# Substitutions in an antibody Fv modelled against Giardia ribosomal protein L38E

The target is the large-subunit ribosomal protein L38E of Giardia intestinalis: MPNTITEENLMKMIADGRGKRLVVKSYSTGRLQGKVKLKLRTSKYLYTLTVPNADDAKSIVKGCKDKVEVQYVNDSE

The starting binder is an antibody Fv with these heavy and light variable domains: VH: EVQLVESGGGLVQPGGSLRLSCAASGFSISEDGVHWVRQAPGKGLEWVGWISLELNLIDYADSVKGRFTISADTSKNTAYLQMNSLRAEDTAVYYCARSHNYFDYWGQGTLVTVSS VL: DIQMTQSPSSLSASVGDRVTITCRASQDIDEELAWYQQKPGKAPKLLIYSATTLESGVPSRFSGSGSGTDFTLTISSLQPEDFATYYCQQYDDTPLTFGQGTKVEIK

This is the structural model for those sequences.
């Protein structure tokens, strides 16, 4: 999946300083309801990890928030 | 200069197999992903699947999953699409294209015709 | 899957006209949208990515706008070489999906 990476790859990219911004997008409706996308924006590409719930997202963000700017958003429906 | 060149298209009977090649130059397939996108005659564009050696990922559209296999040979800087159990609805021009998200470079396409 | 719906399916316009093509996503895709131009017998060519960013070498008469679910490609002054079919493509989620295309014919 071109917009999906593993948690391991995401954390490695952030640790290597490749990310400019990590967008944490929560979904309250639709097919992704209850899920969270972690979108790593880099200078060239977007890398996305989808997690099943907010607790998983919090755990990942805790591990990387001091290494990359984090932005929280919700779906706009 | 970035180029992608597809080859291997042709006429094949239903249930048959065909292997397409995507020879890349001007970039390394170890660093940028390669996608396969097809277009049936007179129709729109349909994503088939991709390989990213950087991310160690291979994925497919549901319509081809289990029948098509994407692979790569870094020594030749070439990606492959192995198509098995071909059906009439697989008839299309097959493009390979570069990038992880959107497709900044495309090959010229190779025609695959699946017909009795 | 994220469905992309383009409007109109086809249009005819004169050289110099402003042309607007719309693309609607079945769910919020932020700005993860690209536009392509395809001429008969040729591969598609990237025009715009991230909804609004013009690809290098693309004429400035092309512009993109929108975010979320509603997106627009505008050609400010149509030229004879702009005769083509235009596609939007989302890259927010797999499978990557395209709009059905908009055929632009020059009068």

The site is rich in positive charge, with K25, K37, K39 and R41 on strands and R18, R31 and K44 in loops. It also includes the N-terminal stretch from M1 to T6, N9 in a helix, and Y45, L46 and Y47.

Binder residues carry the prefix H: or L: for the heavy or light chain, numbered sequentially along each, and residues without a prefix belong to the target. Every structure here is a model, and every verdict on binding is a prediction from a computed score, not a measurement. Each mutant is built on and compared with the reference, the best design so far.

## D to S at position H:32 and D to Y at position L:93

What happens when H:D32 becomes serine and L:D93 becomes tyrosine?

The mutant ranks far worse. In the starting design, H:D32 in CDR-H1 forms a salt bridge with K44 and a hydrogen bond with Y45, while L:D93 in CDR-L3 pairs with K37. The mutant cannot be placed reliably on the target. Removing negative charge from opposite these lysines is a plausible cause, though neither substitution is tested alone.

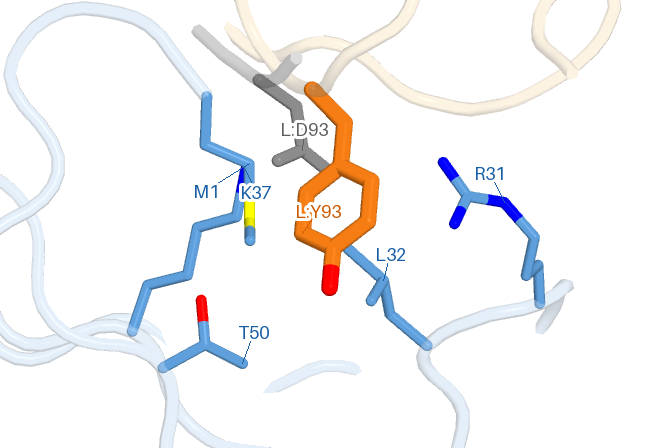
D to Y at position L:93 near target M1, R31 and K37, with the old side chain gray, the new one orange and target residues blue. In every panel, a dashed line is a polar contact in that particular model; only those that persist from model to model count as bonds in the text.

## L to Y at position H:55 and L to S at position H:57

How does the design fare with tyrosine and serine in place of these CDR-H2 leucines?

Predicted affinity is far lower. H:L55 rests against I5 and Y47 and makes a backbone hydrogen bond with N9, and H:L57 lies against T4. No dependable binding mode emerges for the mutant. Tyrosine may be too bulky for the first position, or serine too small and polar for the second.

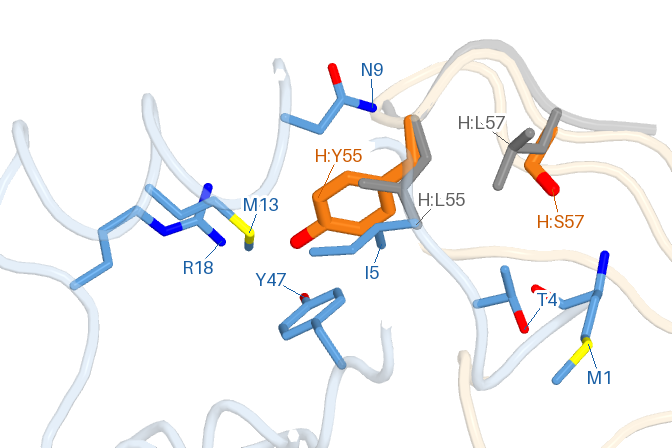
L to Y at position H:55 and L to S at position H:57, laid onto the earlier design's pose near target T4, I5, N9 and Y47.

## L to Y at position H:57 and Y to N at position L:91

What is the effect of tyrosine at H:57 together with asparagine at L:91?

The pair is far inferior by the score, and the modelled complex becomes uncertain. In the reference, H:L57 touches T4, and L:Y91 in CDR-L3 makes a backbone hydrogen bond with N3. Asparagine could make that bond too, so the contacts do not settle the cause. Both mutants that replace H:L57 fare poorly, but each carries another substitution.

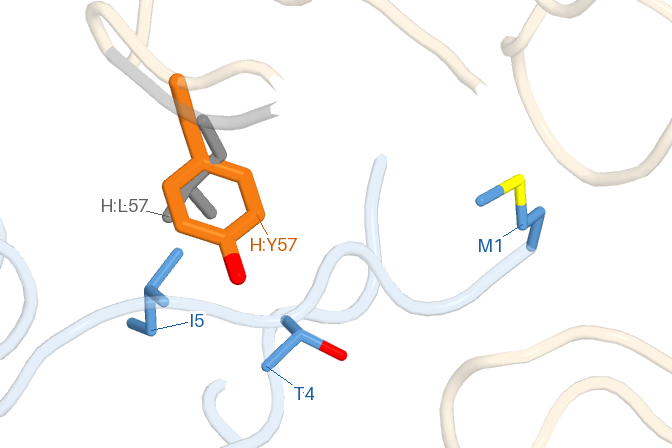
L to Y at position H:57, beside target M1, T4 and I5.

## E to W at position L:32

What does tryptophan do at this CDR-L1 position?

It is expected to reduce affinity. L:E32 forms salt bridges with K39 and R41 and also leans on L46. With tryptophan, the binder has no trustworthy placement. A large neutral ring might cover a leucine, but it cannot balance the neighbouring positive charges, which probably explains the loss.

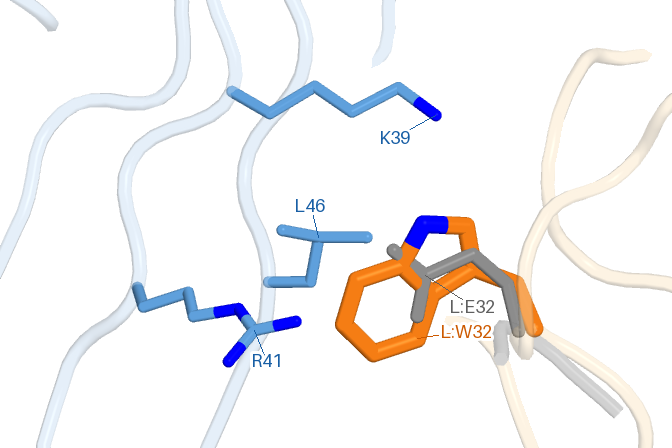
E to W at position L:32, with target K39, R41 and L46.

## T to Q at position L:94 and L to Y at position L:96

How do glutamine and tyrosine compare with threonine and leucine in CDR-L3?

The mutant ranks better and becomes the reference. Before the change, L:T94 sits against M1 and P2, and L:L96 against P2. Afterwards L:Q94 stays with P2, while L:Y96 only grazes T4. These contacts do not explain the gain, and the credit belongs to the pair.

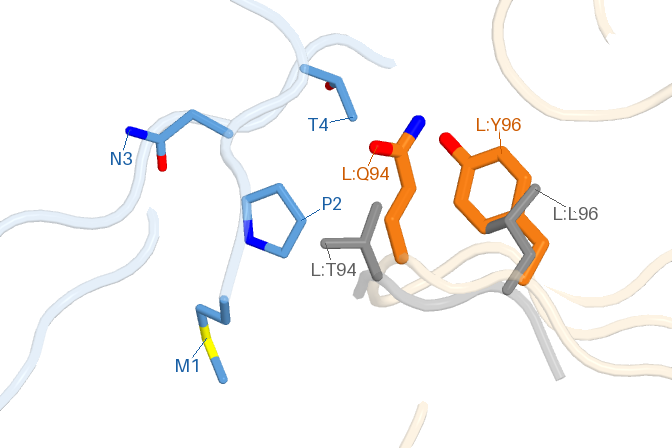
T to Q at position L:94 and L to Y at position L:96, beside target M1, P2, N3 and T4.

## Y to A at position H:102 and E to D at position L:32

What follows from shortening both of these side chains?

Predicted affinity falls sharply, and the model finds no convincing arrangement. H:Y102 in CDR-H3 lies against K44 and Y45 and hydrogen-bonds to the K44 backbone, whereas alanine has neither ring nor hydroxyl. Aspartate keeps the charge at L:32 but may fall short of K39 and R41. Either loss could be responsible.

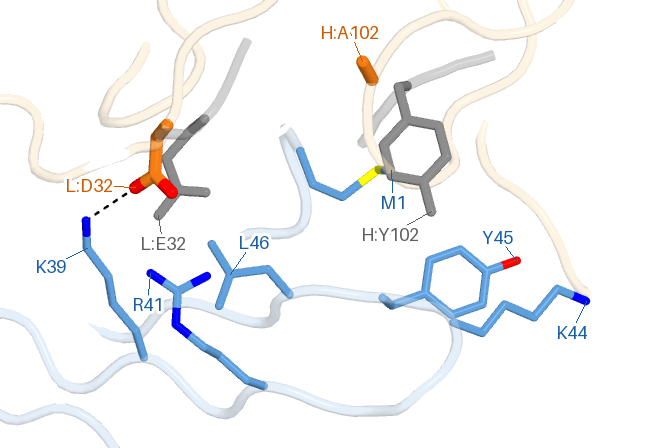
E to D at position L:32 and Y to A at position H:102, with target K39, R41, K44, Y45 and L46.

## S to I at position H:99 and E to G at position L:32

What comes of combining isoleucine in CDR-H3 with glycine in CDR-L1?

This mutant also ranks far worse, with no reliable model of the complex. H:S99 touches and hydrogen-bonds to Y45, where a branched isoleucine may not fit. Glycine at L:32 removes the acid that serves K39 and R41. The effects cannot be separated, but every replacement of L:E32 appears in a poorer design.

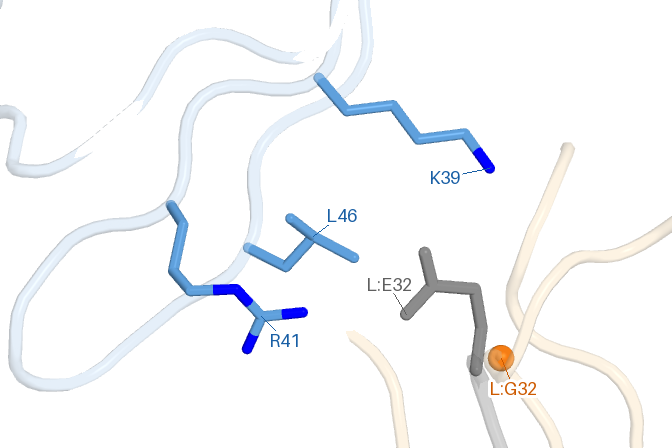
E to G at position L:32, facing target K39, R41 and L46.

## E to A at position H:54

What does alanine change at this CDR-H2 position?

The score is about the same, and the reference stays. H:E54 forms a salt bridge with R18, while alanine merely brushes N9. This ion pair seems to contribute little, perhaps because water can solvate the separated charges about as well.

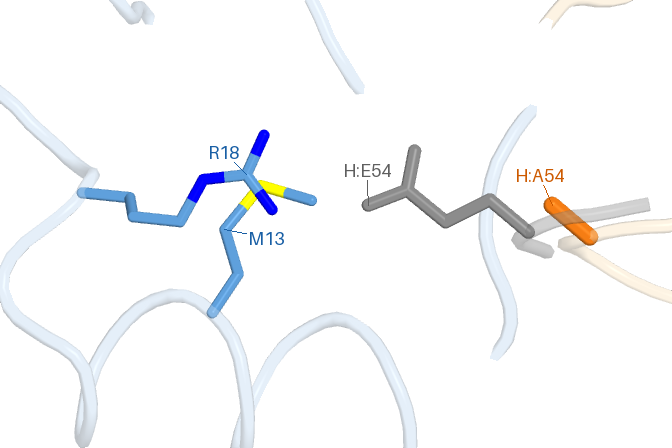
E to A at position H:54, near target M13 and R18.

## Y to F at position H:102

What happens when this CDR-H3 tyrosine loses its hydroxyl?

The mutant is superior by the score and is carried forward. Phenylalanine gives up the hydrogen bond to the K44 backbone but keeps the ring against K44 and Y45, so the ring appears to be the useful part.

The surroundings shift too. L:Y49 now contacts K44, L:E55 forms a salt bridge with it, and the positive H:R98 no longer sits close to it, although H:H100 loses a hydrogen bond with T4. A more favorable setting for K44 may account for the gain.

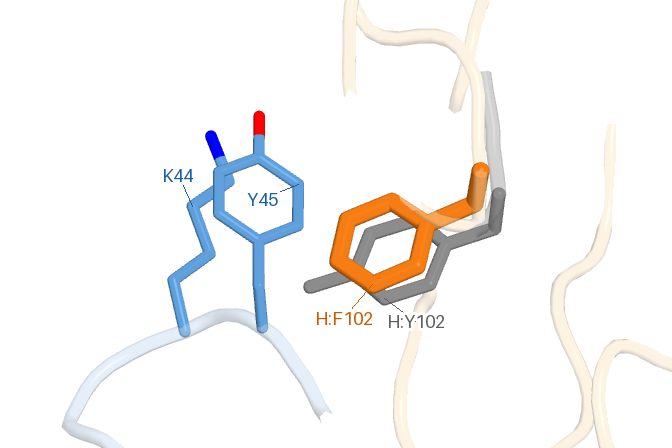
Y to F at position H:102, with target K44 and Y45.

## D to E at position H:32

How does a longer acid perform in CDR-H1?

Predicted affinity is essentially unchanged, so the reference keeps aspartate. By this stage H:D32 has no consistent contact with the target, and glutamate finds none either.

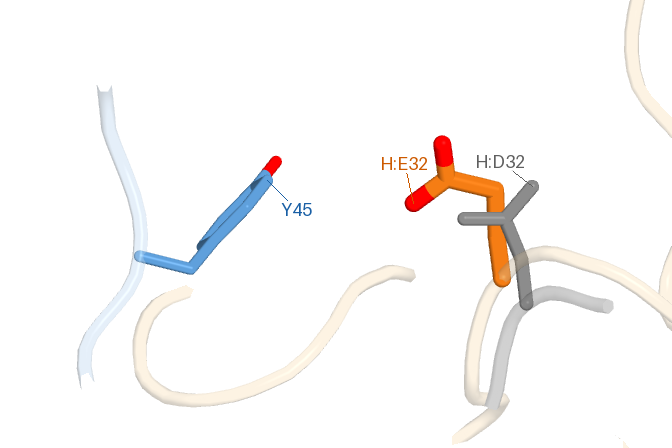
D to E at position H:32, near target Y45.

## D to E at position H:32 and S to G at position H:99

What if that glutamate is paired with glycine in CDR-H3?

Together they are expected to enhance affinity, and this mutant becomes the reference. H:E32 now hydrogen-bonds to Y45, which glycine touches more lightly than serine does. Since glutamate alone makes little difference, the gain appears to need glycine, by itself or in combination. Removing the serine side chain may let Y45 settle within the glutamate's reach.

Elsewhere, H:H100 regains its bond with T4. Against that, H:R98 returns to the vicinity of K44, and the H:D104 hydrogen bond with Y45 and the L:E55 salt bridge with K44 disappear.

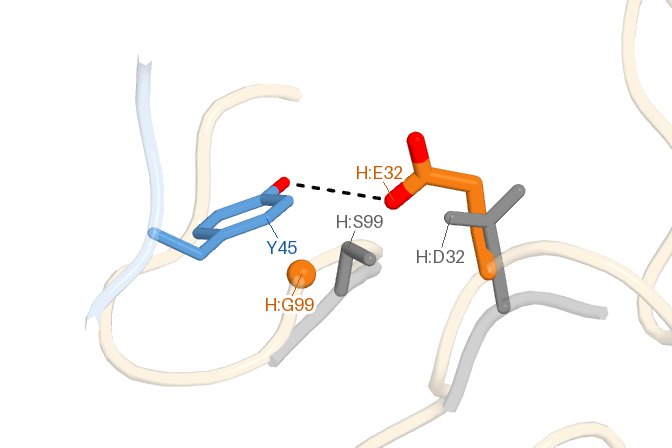
S to G at position H:99 and D to E at position H:32, around target Y45.

## G to K at position H:99

What does lysine do in place of that glycine?

The mutant ranks far worse, and its position on the target is uncertain. Glycine makes only glancing contact with Y45, whereas lysine brings bulk and positive charge toward an already basic surface. Taken with the serine and isoleucine results, this suggests that H:99 has little room.

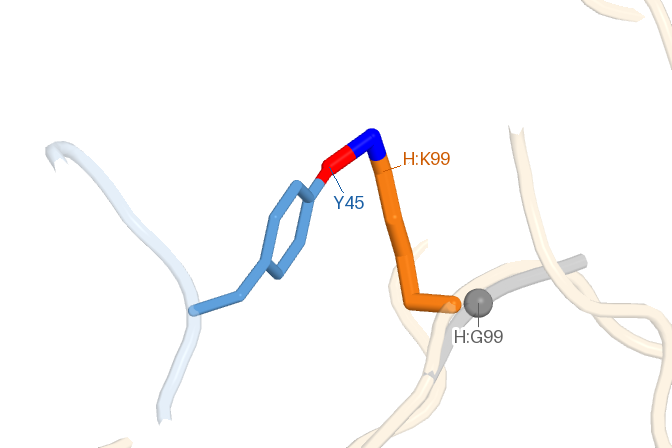
G to K at position H:99, beside target Y45.

## D to K at position L:30 and D to S at position L:92

How does the interface respond to lysine in CDR-L1 and serine in CDR-L3?

Predicted affinity is much lower. L:D30 forms salt bridges with K25 and K39, but lysine there holds no lasting contact. L:D92 pairs with K37 and K39 and makes a backbone hydrogen bond with K37, while serine offers only a hydrogen bond with K39. The L:D28 bridge to K25 and the H:E32 bond with Y45 also vanish. Weaker charge complementarity is the likely explanation.

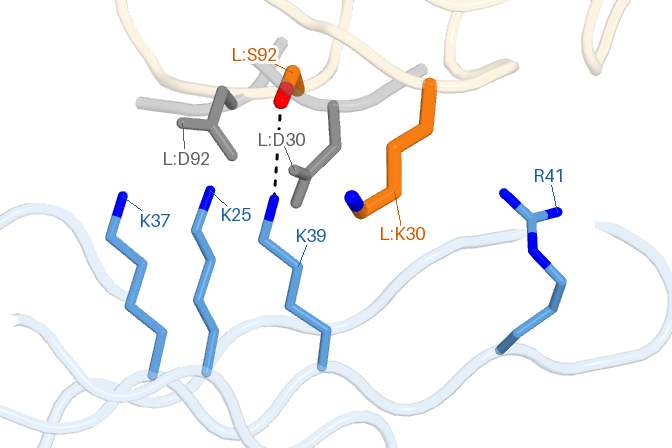
D to K at position L:30 and D to S at position L:92, with target K25, K37, K39 and R41.

## Y to V at position L:49 and D to L at position L:92

What is the result of putting aliphatic side chains at these positions?

The design is far inferior by the score. The framework residue L:Y49 rests against K44, a contact that valine does not maintain. Leucine at L:92 touches K37 but cannot form the aspartate's salt bridges. Packing of H:L57 with I5, L:E31 with R41 and L:D93 with M1 is also lost, suggesting a wider loosening.

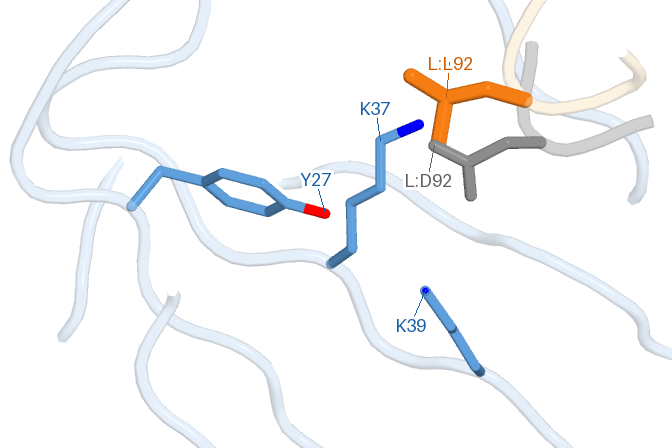
D to L at position L:92, near target Y27, K37 and K39.

## E to N at position H:54 and D to N at position L:92

How does asparagine compare with the acid at each position?

The mutant ranks worse, and the reference stands. H:N54 loses the R18 salt bridge and just skims N9. L:N92 keeps the backbone hydrogen bond with K37 but loses the bridges to K37 and K39. Because alanine is tolerated at H:54, the missing charge at L:92 is the likelier cause, though it is not tested alone.

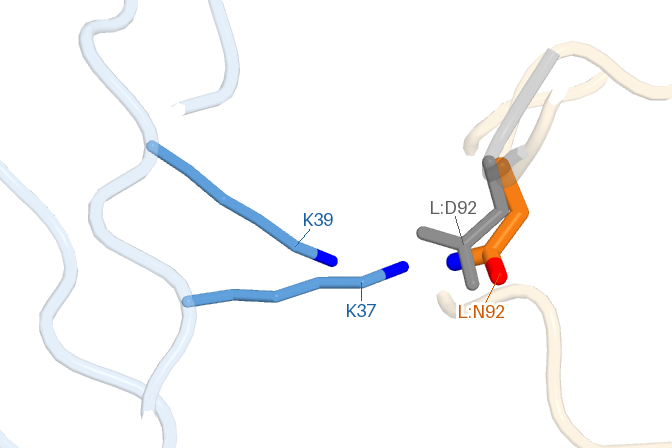
D to N at position L:92, with target K37 and K39.

## The resulting design

The best design carries D to E at position H:32, S to G at position H:99, Y to F at position H:102, T to Q at position L:94 and L to Y at position L:96. It ranks far better than the start, and its interface is predicted with confidence.

Its sequences are: VH: EVQLVESGGGLVQPGGSLRLSCAASGFSISEEGVHWVRQAPGKGLEWVGWISLELNLIDYADSVKGRFTISADTSKNTAYLQMNSLRAEDTAVYYCARGHNFFDYWGQGTLVTVSS VL: DIQMTQSPSSLSASVGDRVTITCRASQDIDEELAWYQQKPGKAPKLLIYSATTLESGVPSRFSGSGSGTDFTLTISSLQPEDFATYYCQQYDDQPYTFGQGTKVEIK

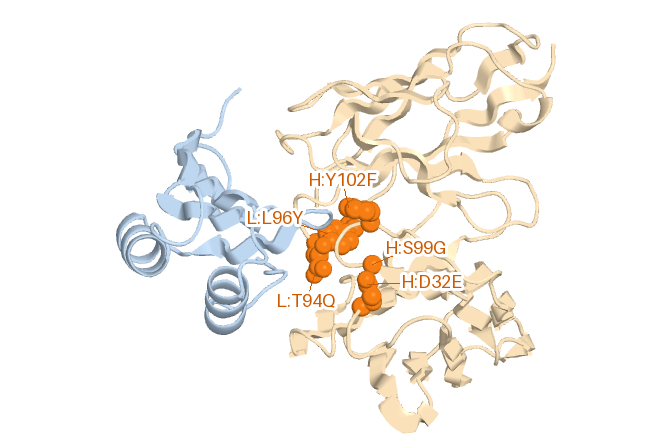
The whole final complex, with the target pale blue, the binder pale orange and side chains that differ from the start as orange spheres.

## What does this target want from a binder?

The predictions favor an acidic light-chain surface facing K25, K37, K39 and R41. The evidence is most direct for glutamate at L:32, with support from double mutants for aspartate at L:92 and, less clearly, L:30. L:D28, L:E31 and L:D93 extend this patch, whereas the charge at H:54 appears dispensable.

Around K44 and Y45, they favor phenylalanine at H:102 and glycine at H:99, paired with glutamate at H:32. H:H100 and H:N101 hydrogen-bond to the L46 backbone, although neither is varied here. Near the N-terminus, the preferred design keeps leucines at H:55 and H:57 and combines L:Q94 with L:Y96.

The models argue against neutralizing or reversing the light-chain acids, putting a large side chain at H:99, or removing the rings at H:102 and L:49, though the evidence on those rings comes only from paired substitutions.